# Fitting a nanobody to ORC2

A glutamate sits about one helical turn from a lysine, putting opposite charges beside a largely hydrophobic strand. This site belongs to origin of replication complex subunit 2 (ORC2) from Arabidopsis thaliana. Every structure and binding effect here is a prediction model's presumably sensible guess, and none is measured.

Target: MEDIENIEEDEYGFSRNYFLAKELGGASKRSAHKLSDIHIVDEQELRETASTIEMKHSKEISELMSDYKTMYSKWVFELRCGFGLLMYGFGSKKALVEDFASASLTDYSVVVINGYLPSVNLKQVLLALAELLSELLKCKRKSSGSLSKGQETFPSRSMDDILSFLHGPQSGDKDCFICVVVHNIDGPALRDPESQQTLARLSSCSHIRLVASIDHVNAPLLWDKKMVHKQFNWLWHHVPTFAPYNVEGVFFPLVLAQGSTAQTAKTAAIVLQSLTPNGQNVFKILAEYQLSHPDEDGMPTDDLYSASRERFFVSSQVTLNSHLTEFKDHELVKTKRNSDGQECLNIPLTSDAIRQLLLDLNQ

Starting nanobody: QVQLQESGGGLVQPGGSLRLSCAASGFTFSYYAMYWVRQAPEKGLEWVSTISTGGGTTYYKDSVKGRFTVSRDNAKNTLYLQMNSLKPEDAAQYYCARGEPGFYILTKAPSWFDVRGQGTQVTVSS

Structure prediction before any mutation:
Amino acid sequence: MEDIENIEEDEYGFSRNYFLAKELGGASKRSAHKLSDIHIVDEQELRETASTIEMKHSKEISELMSDYKTMYSKWVFELRCGFGLLMYGFGSKKALVEDFASASLTDYSVVVINGYLPSVNLKQVLLALAELLSELLKCKRKSSGSLSKGQETFPSRSMDDILSFLHGPQSGDKDCFICVVVHNIDGPALRDPESQQTLARLSSCSHIRLVASIDHVNAPLLWDKKMVHKQFNWLWHHVPTFAPYNVEGVFFPLVLAQGSTAQTAKTAAIVLQSLTPNGQNVFKILAEYQLSHPDEDGMPTDDLYSASRERFFVSSQVTLNSHLTEFKDHELVKTKRNSDGQECLNIPLTSDAIRQLLLDLNQ
Amino acid sequence: QVQLQESGGGLVQPGGSLRLSCAASGFTFSYYAMYWVRQAPEKGLEWVSTISTGGGTTYYKDSVKGRFTVSRDNAKNTLYLQMNSLKPEDAAQYYCARGEPGFYILTKAPSWFDVRGQGTQVTVSS
């Protein structure tokens, strides 16, 4: 549980669960004795304590938001230079990003995508962008007398055709772009690989700039290195707001519970597919064990070794430990001790998420 | 079935006020950014205002800024336009329109609108 000692890599990515645990952990150092005293009513008392913490720090939060406003001109400069902006940190970033767009992007067309919703029609987003770009370029070329007002002059048949149009026009003018704001690019509407490929291709268009937020700890696993370095070109901005998820939360708790299950399994499957086949099979043994033994604290490490060796997925303890290290680095597996003191391995996913993951791995 | 029904138009004198309403049904209203558009005689549709899905962000055509206020009540599936200091050039048939689910354009009207209602006439005269 104090795996937090070695969570140097991405604890900035966990939004609600991380924020709640870290905020209560930090605040509960001052009031930890109260939280431990109320173990039986933990959920309600945790919510009340979190609300009190937010009230207590409201003026510091206001000063923090004012500090972010001083960064807006730098963010515009970064967009003009061709970077994408990726906002992460504790709390909802929706209000901050919208304030940035309203205050500093008034000279640009801005399209807002709400990735926290259950679905988004990306084809219609691409169509809107194509029309906005056509208007932008026609104004730059002086009026040719042919104004496109809602015309279907673009090939509107496939997303590939629309993306090809978006890539076609070129201008050296750094101020000639359309900004796309993506609230929760890691959200349920956008988390699938096809949506991420579409967004990456969109981001590589010379006249398109992305500003996005993330809340899921595994959001970076949505992208391979080519997408990050060649297409999205993210600049990462840590912008904790401590703001409640008032809008996203209508969809987040329900969709996060189910979408976290399905999207976490899909994210985990992507990571696992990048590993060797033997590594995948070792993980599968652990996953099947955990589904078969829901009352246990996980699978003893010795049992995983024996089962993996019997199936010829590993030849030695060293090989198994190498796979386990990879799993832990990706947060796919945690260690804990069972009631007998044995070291056990646990997949920190619900049974439904593990079942979905196994379906994805078995095809 | 998707339906949008506008109401609240009428005849006013210059400087007067009207409040338009748009009742929405047949879709999940809170998923959509909403627009007010208007059409004067012999003109095409003209964008008037935009409101975000939650209602927290609004944008207006320059000629109506400070005079018009768009709002929405997602619990009642209703969009509103408060029009103050009306001018003769504001006379038009007013329609509400929805955008696509899950996205909207902040600073400019999209070129396509989902206009379903018959609109409501605003007349400014004398």
């Amino acid at each position: 549980m104090e795996d937090i000692e070695n969570i140097e890599e991405d604890e900035y990515g966990f939004s609600r669960n991380y924020f709640l645990a870290k905020e209560l952990g930090g605040a509960s150092k001052r009031s930890a004795h109260k939280l431990s005293d109320i173990h039986i009513v933990d959920e309600q008392e945790l919510r009340e304590t979190a609300s009190t913490i937010e009230m207590k720090h409201s003026k510091e939060i206001s000063e923090l938001m004012s500090d972010y406003k001083t960064m807006y001109s730098k963010w515009v400069f970064e967009l003009r230079c061709g970077f994408g902006l990726l906002m992460y940190g504790f709390g909802s970033k929706k209000a901050l990003v919208e304030d940035f767009a309203s205050a500093s992007l008034t000279d640009y067309s801005v399209v807002v995508i709400n990735g926290y919703l259950p679905s988004v029609n990306l084809k219609q987003v691409l169509l809107a962008l194509a029309e906005l770009l056509s208007e932008l370029l026609k104004c730059k070329r002086k009026s040719s007398g042919s104004l496109s007002k809602g015309q279907e002059t673009f090939p509107s048949r496939s997303m590939d055709d629309i993306l090809s149009f978006l890539h076609g026009p070129q201008s050296g003018d750094k101020d000639c772009f359309i900004c796309v704001v993506v609230h929760n690019i890691d959200g349920p509407a956008l988390r699938d690989p096809e949506s991420q490929q579409t967004l990456a291709r969109l981001s590589s268009c010379s006249h398109i700039r992305l500003v996005a937020s993330i809340d899921h700890v595994n959001a970076p696993l949505l992208w391979d290195k080519k997408m990050v370095h060649k297409q999205f070109n993210w600049l990462w901005h840590h912008v904790p707001t401590f703001a409640p998820y008032n809008v996203e939360g209508v969809f987040f708790p329900l969709v996060l519970a189910q979408g976290s299950t399905a999207q976490t399994a899909k994210t985990a499957a992507i990571v696992l597919q990048s590993l060797t086949p033997n590594g995948q099979n070792v993980f599968k043994i652990l996953a099947e064990y955990q589904l078969s033994h829901p009352d246990e604290d996980g699978m003893p490490t010795d049992d995983l070794y024996s089962a993996s060796r019997e199936r010829f997925f590993v030849s030695s303890q060293v090989t198994l430990n190498s796979h386990l290290t990879e799993f832990k680095d990706h947060e796919l597996v945690k260690t804990k001790r069972n009631s007998d003191g044995q070291e056990c391995l646990n997949i920190p996913l619900t049974s439904d998420a593990i079942r979905q993951l196994l379906l994805d791995l078995n095809q | 079935q998707v339906q949008l029904q506008e109401s609240g138009g009428g005849l006013v004198q210059p400087g007067g006020s009207l409040r338009l309403s748009c009742a929405a049904s047949g879709f999940t209203f809170s998923y959509y950014a909403m627009y007010w558009v208007r059409q004067a005689p012999e003109k095409g549709l003209e964008w008037v205002s935009t409101i975000s899905t939650g209602g927290g962000t609004t944008y207006y055509k320059d000629s109506v800024k400070g005079r018009f206020t768009v709002s929405r009540d997602n619990a009642k599936n209703t969009l509103y336009l408060q029009m103050n200091s009306l001018k003769p050039e504001d006379a038009a048939q007013y329609y509400c329109a929805r955008g696509e689910p899950g996205f909207y354009i902040l600073t400019k009207a999209p070129s396509w609108f989902d206009v379903r209602g018959q609109g409501t006439q605003v007349t400014v005269s004398s």

Numbering runs sequentially along each chain, without an antibody scheme. The binder's CDR3 loop lies along the target strand, where G102, Y104 and L106 form backbone hydrogen bonds with target N114, V112 and V110, respectively. In CDR1, Y31 rests against target L117 and F251.

## Y104W/I105L

Problem: What happens when CDR3 takes a larger ring and a differently branched neighbor?

Solution: The mutant is computed to be unfavorable and is dropped. W104 keeps the backbone bond to target V112 but loses tyrosine's hydrogen bond to target E98. L105 leaves target L132 for V111, and the binder shifts. Either replacement could be responsible.

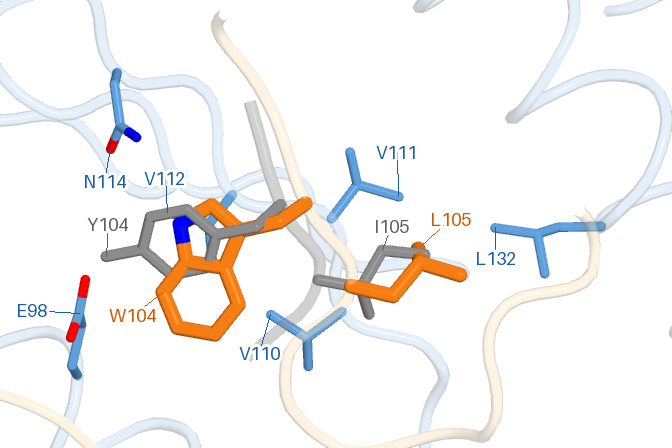
Y104W/I105L near target E98, V112 and L132, with the old binder overlaid on the new pose, old side chains gray, new ones orange and target residues blue. Only one of the repeated predictions is pictured each time, with dashes for its possible hydrogen bonds; the text follows the consensus of the predictions, so the two can differ.

## L106F/F113M

Problem: How does CDR3 respond to gaining one phenylalanine and losing another?

Solution: The pair is predicted to be tolerated, with little change, so the start remains the running best. F106 keeps leucine's contacts and also reaches target A101 and S102, without evident benefit. Binder position 113 has no steady contact either way.

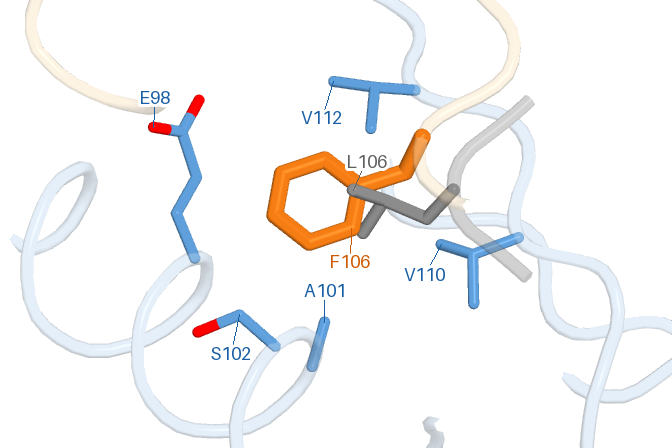
L106F with target A101, S102, V110 and V112.

## G102T/W112S

Problem: What follows from enlarging a CDR3 glycine while shrinking a tryptophan?

Solution: This is predicted to be severely damaging and is discarded. Previously, G102 bonded to target N114 and W112 grazed target Q124; now the binder cannot be placed reliably. Threonine may crowd the backbone pairing, or the loop may need tryptophan's support.

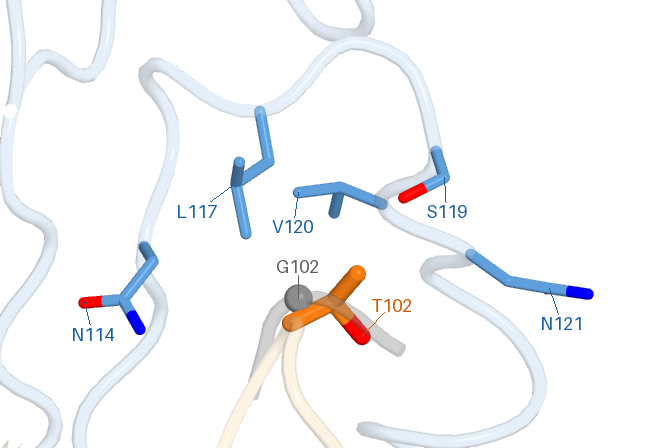
G102T with target N114, L117 and V120.

## Y31N/F113M

Problem: How does a smaller, polar CDR1 residue fare alongside methionine at 113?

Solution: Computed to be favorable, this mutant becomes the running best. N31 still touches target F251 but gives up L117, while M113 makes no lasting contact. These contacts do not explain the gain, and neither replacement can claim it alone.

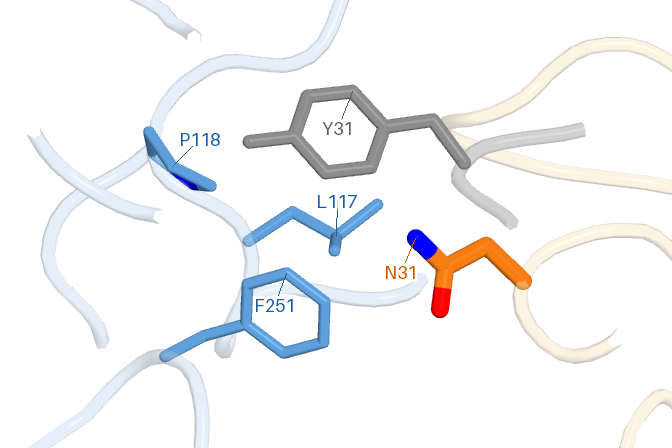
Y31N with target L117, P118 and F251.

## N31L/Y35W/T57V

Problem: What do more hydrophobic side chains in CDR1 and CDR2 bring?

Solution: The combination is computed to be slightly unfavorable and is not kept. L31 trades target F251 for I270. V57 settles against target E98 and S102, which threonine only brushed. Binder position 35 stays out of steady contact, leaving no obvious cause at the interface.

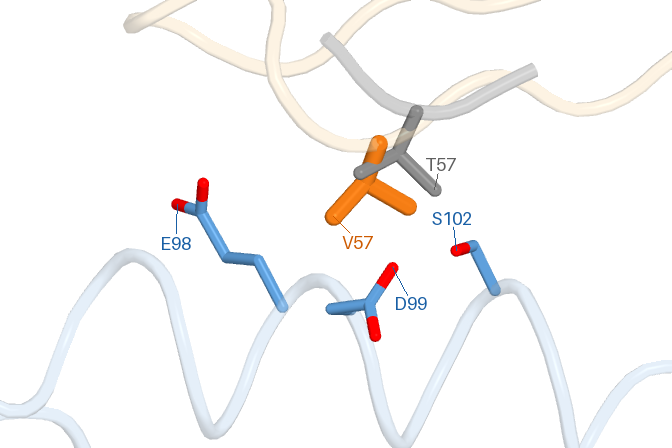
T57V with target E98, D99 and S102.

## N31L/A33T/T57V

Problem: What if the same leucine and valine come with threonine at CDR1 position 33?

Solution: The mutant is predicted to be damaging, and the running best stands. L31 adds target I270 to the F251 contact, and V57 again meets target E98 and S102. Like alanine before it, T33 has no steady partner, so contacts leave the loss unexplained.

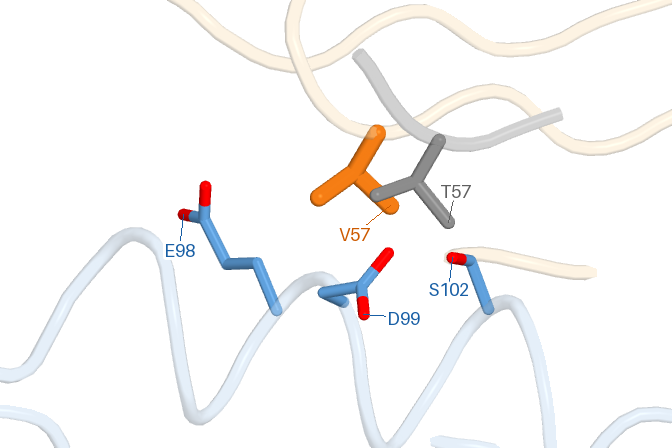
T57V beside target E98, D99 and S102.

## N31L/T57V

Problem: How do leucine and valine fare without a third replacement?

Solution: They are predicted to be slightly advantageous and join the running best. L31 lies against target F251, a natural partner for a nonpolar side chain, and V57 against target E98 and S102. The comparison implicates Y35W and A33T in the preceding losses, perhaps because their bulk disturbs the nanobody's own loops.

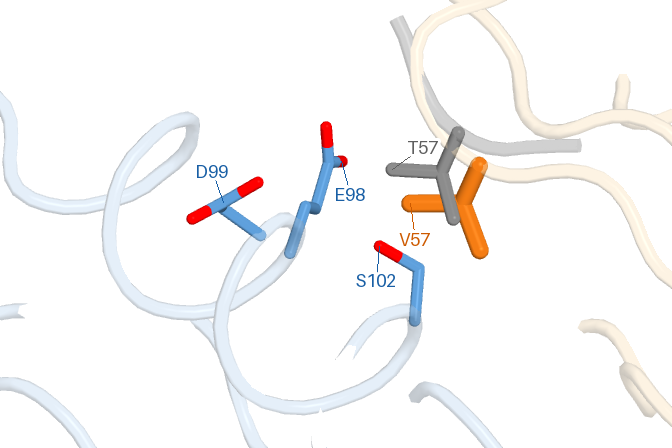
Target E98, D99 and S102 around T57V.

## L31Y/V57T/S111R

Problem: What happens when positions 31 and 57 revert and CDR3 gains an arginine?

Solution: The result is computed to be unfavorable and is set aside. Y31 retains target F251, and T57 bonds to the backbone of target E98. R111 turns serine's hydrogen bond with target E131 into a salt bridge and leans on target L127 and A128, while binder W112 loses A128. Arginine may displace the tryptophan, though the reversions could also contribute.

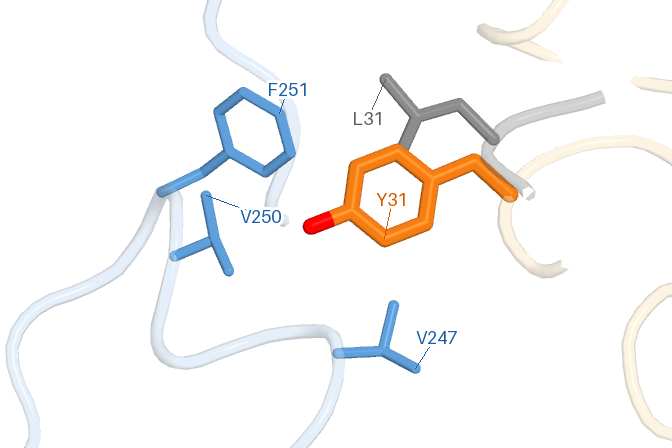
L31Y with target V247, V250 and F251.

## T28I/A109K

Problem: What comes of an isoleucine in CDR1 and another lysine in CDR3?

Solution: This mutant is predicted to be strongly damaging and is dropped. Neither position holds a target contact before or after, yet the binder shifts. Its Y104 gains a hydrogen bond to target E98, but its K108 loses both target L132 and a salt bridge with target E135. The harm is probably indirect.

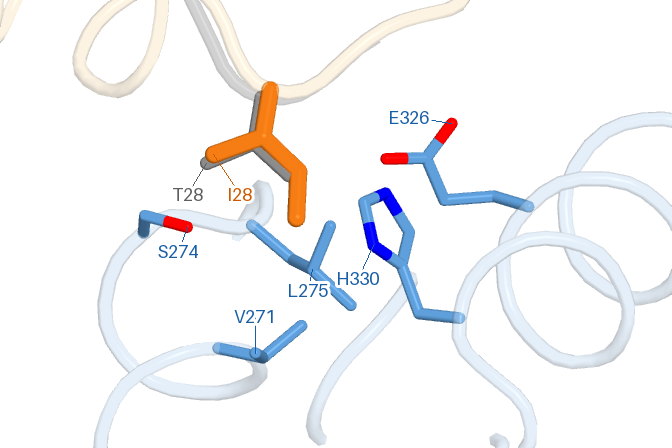
T28I with target V271, S274 and L275, the old binder overlaid on the new pose.

## L106M

Problem: How does a flexible methionine compare with leucine along the strand?

Solution: It is predicted to be tolerated, about level with the running best, which keeps leucine. M106 preserves the backbone bond to target V110 and exchanges target V112 for A101. With the phenylalanine result, this suggests that backbone pairing matters more here than exact hydrophobic shape.

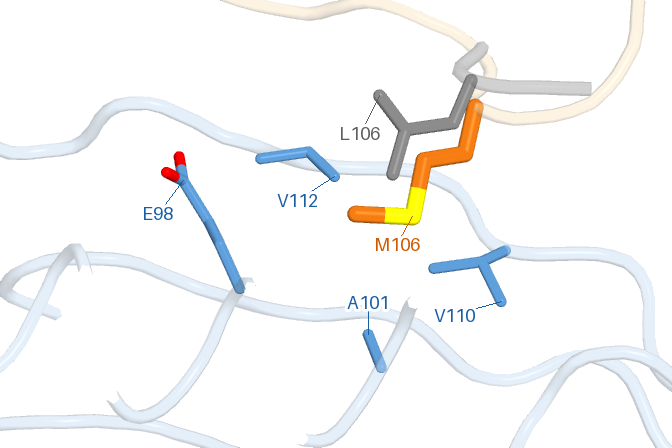
L106M with target A101, V110 and V112, the old binder overlaid on the new pose.

## G54S

Problem: What does a small hydroxyl side chain do in CDR2?

Solution: The replacement is computed to be favorable and is carried forward. Glycine had no steady partner, whereas S54 hydrogen-bonds to target E98. A hydroxyl donor suits a carboxylate, which plausibly explains the gain.

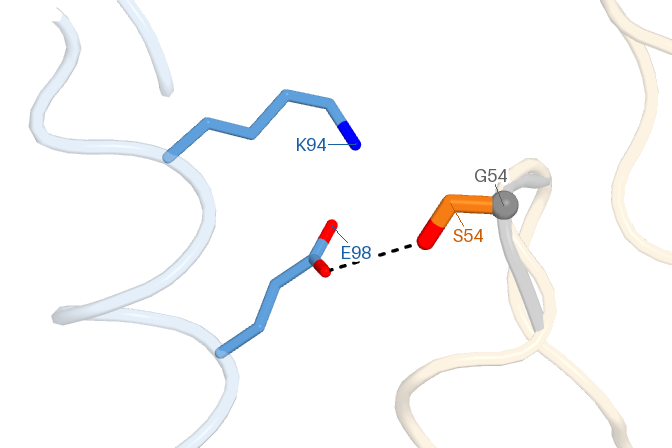
G54S with target K94 and E98, the old binder overlaid on the new pose.

## S52R/S54G

Problem: What if CDR2 takes an arginine and returns to glycine at 54?

Solution: Predicted to be severely damaging, the pair is discarded. S52 had skimmed target E98 and S54 had bonded to it, but the mutant has no dependable placement. Earlier designs accommodated G54, so arginine is the likelier cause, perhaps through bulk or repulsion from target K94.

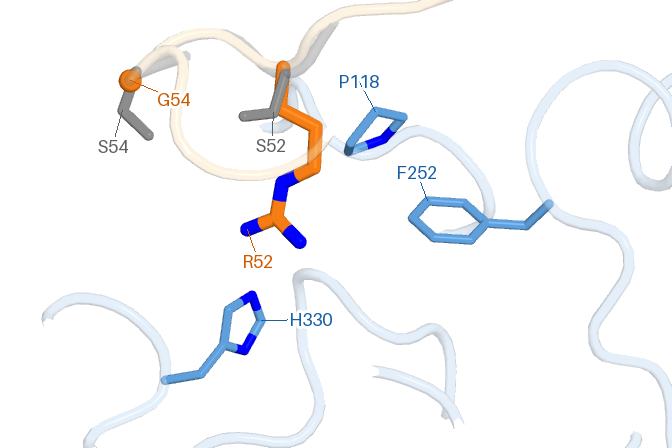
S52R/S54G with target P118, F252 and H330, the old binder overlaid on the new pose.

## T53E/K61A

Problem: What results from adding a CDR2 acid and removing a framework lysine?

Solution: The mutant is predicted to be advantageous and becomes the running best. Where threonine hardly reached target K94, E53 forms a salt bridge with it and hydrogen-bonds to target N114 and Y116. These bonds may outweigh repulsion from nearby target E98. The binder shifts: Y59 meets target T106, V57 leaves target S102, and L106 leaves target V112. Binder position 61 has no steady contact either way, but K61A may still contribute.

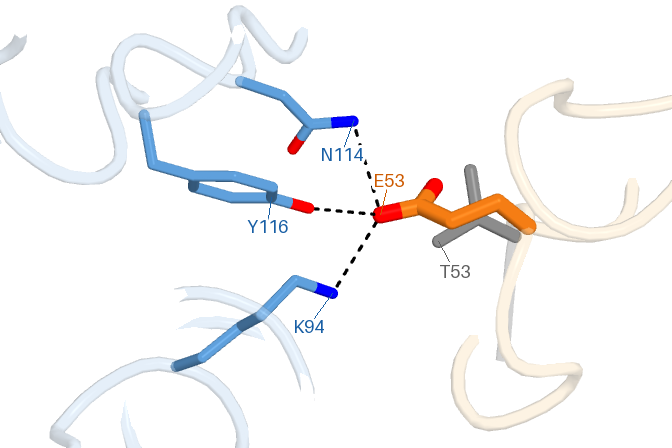
T53E with target K94, N114 and Y116.

## L31H

Problem: How does histidine compare with leucine in CDR1?

Solution: It is computed to be unfavorable, so leucine stays. L31 touched target F251 and I270, while H31 keeps only F251. The polar ring probably fits this nonpolar pair less well.

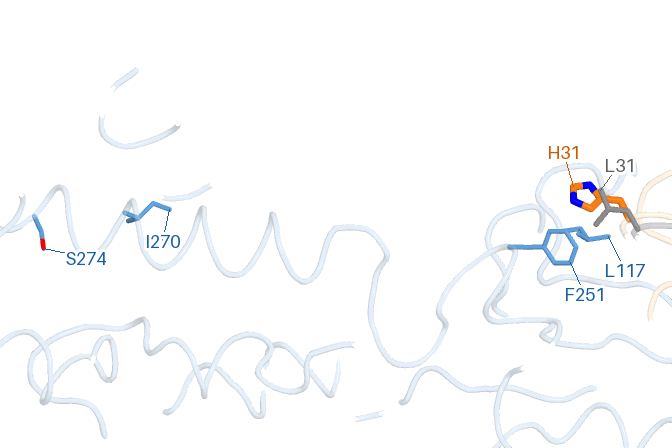
L31H with target L117, F251 and I270.

## What ORC2 wants from a binder

The overall best carries Y31L/T53E/G54S/T57V/K61A/F113M. It is computed to be far more favorable than the start, with a confidently modelled interface.

Final nanobody: QVQLQESGGGLVQPGGSLRLSCAASGFTFSLYAMYWVRQAPEKGLEWVSTISESGGVTYYADSVKGRFTVSRDNAKNTLYLQMNSLKPEDAAQYYCARGEPGFYILTKAPSWMDVRGQGTQVTVSS

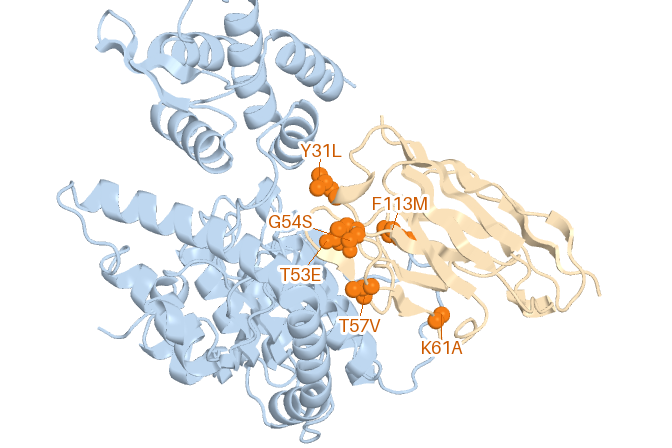
The final complex, with the target pale blue, the binder pale orange and side chains that differ from the start as orange spheres.

The predictions favor a CDR3 whose G102, Y104 and L106 pair with the target strand, with some hydrophobic freedom at 106. Around them, F103 covers target I113, Q124, V125 and A128, I105 meets target L132, and W112 rests on target A128. K108 and S111 supply polar partners for target E135 and E131.

Elsewhere in the binder, they favor leucine at 31 against target F251 and I270, together with valine at 57, and glutamate at 53 facing target K94, seen only alongside K61A. Serine at 54 is favored when introduced, although its bond to target E98 is absent from the final model.

They discourage extra bulk at binder positions 33 and 35, histidine at 31, probably arginine at 52, and combinations that disturb CDR3's seat along the strand and neighboring helix.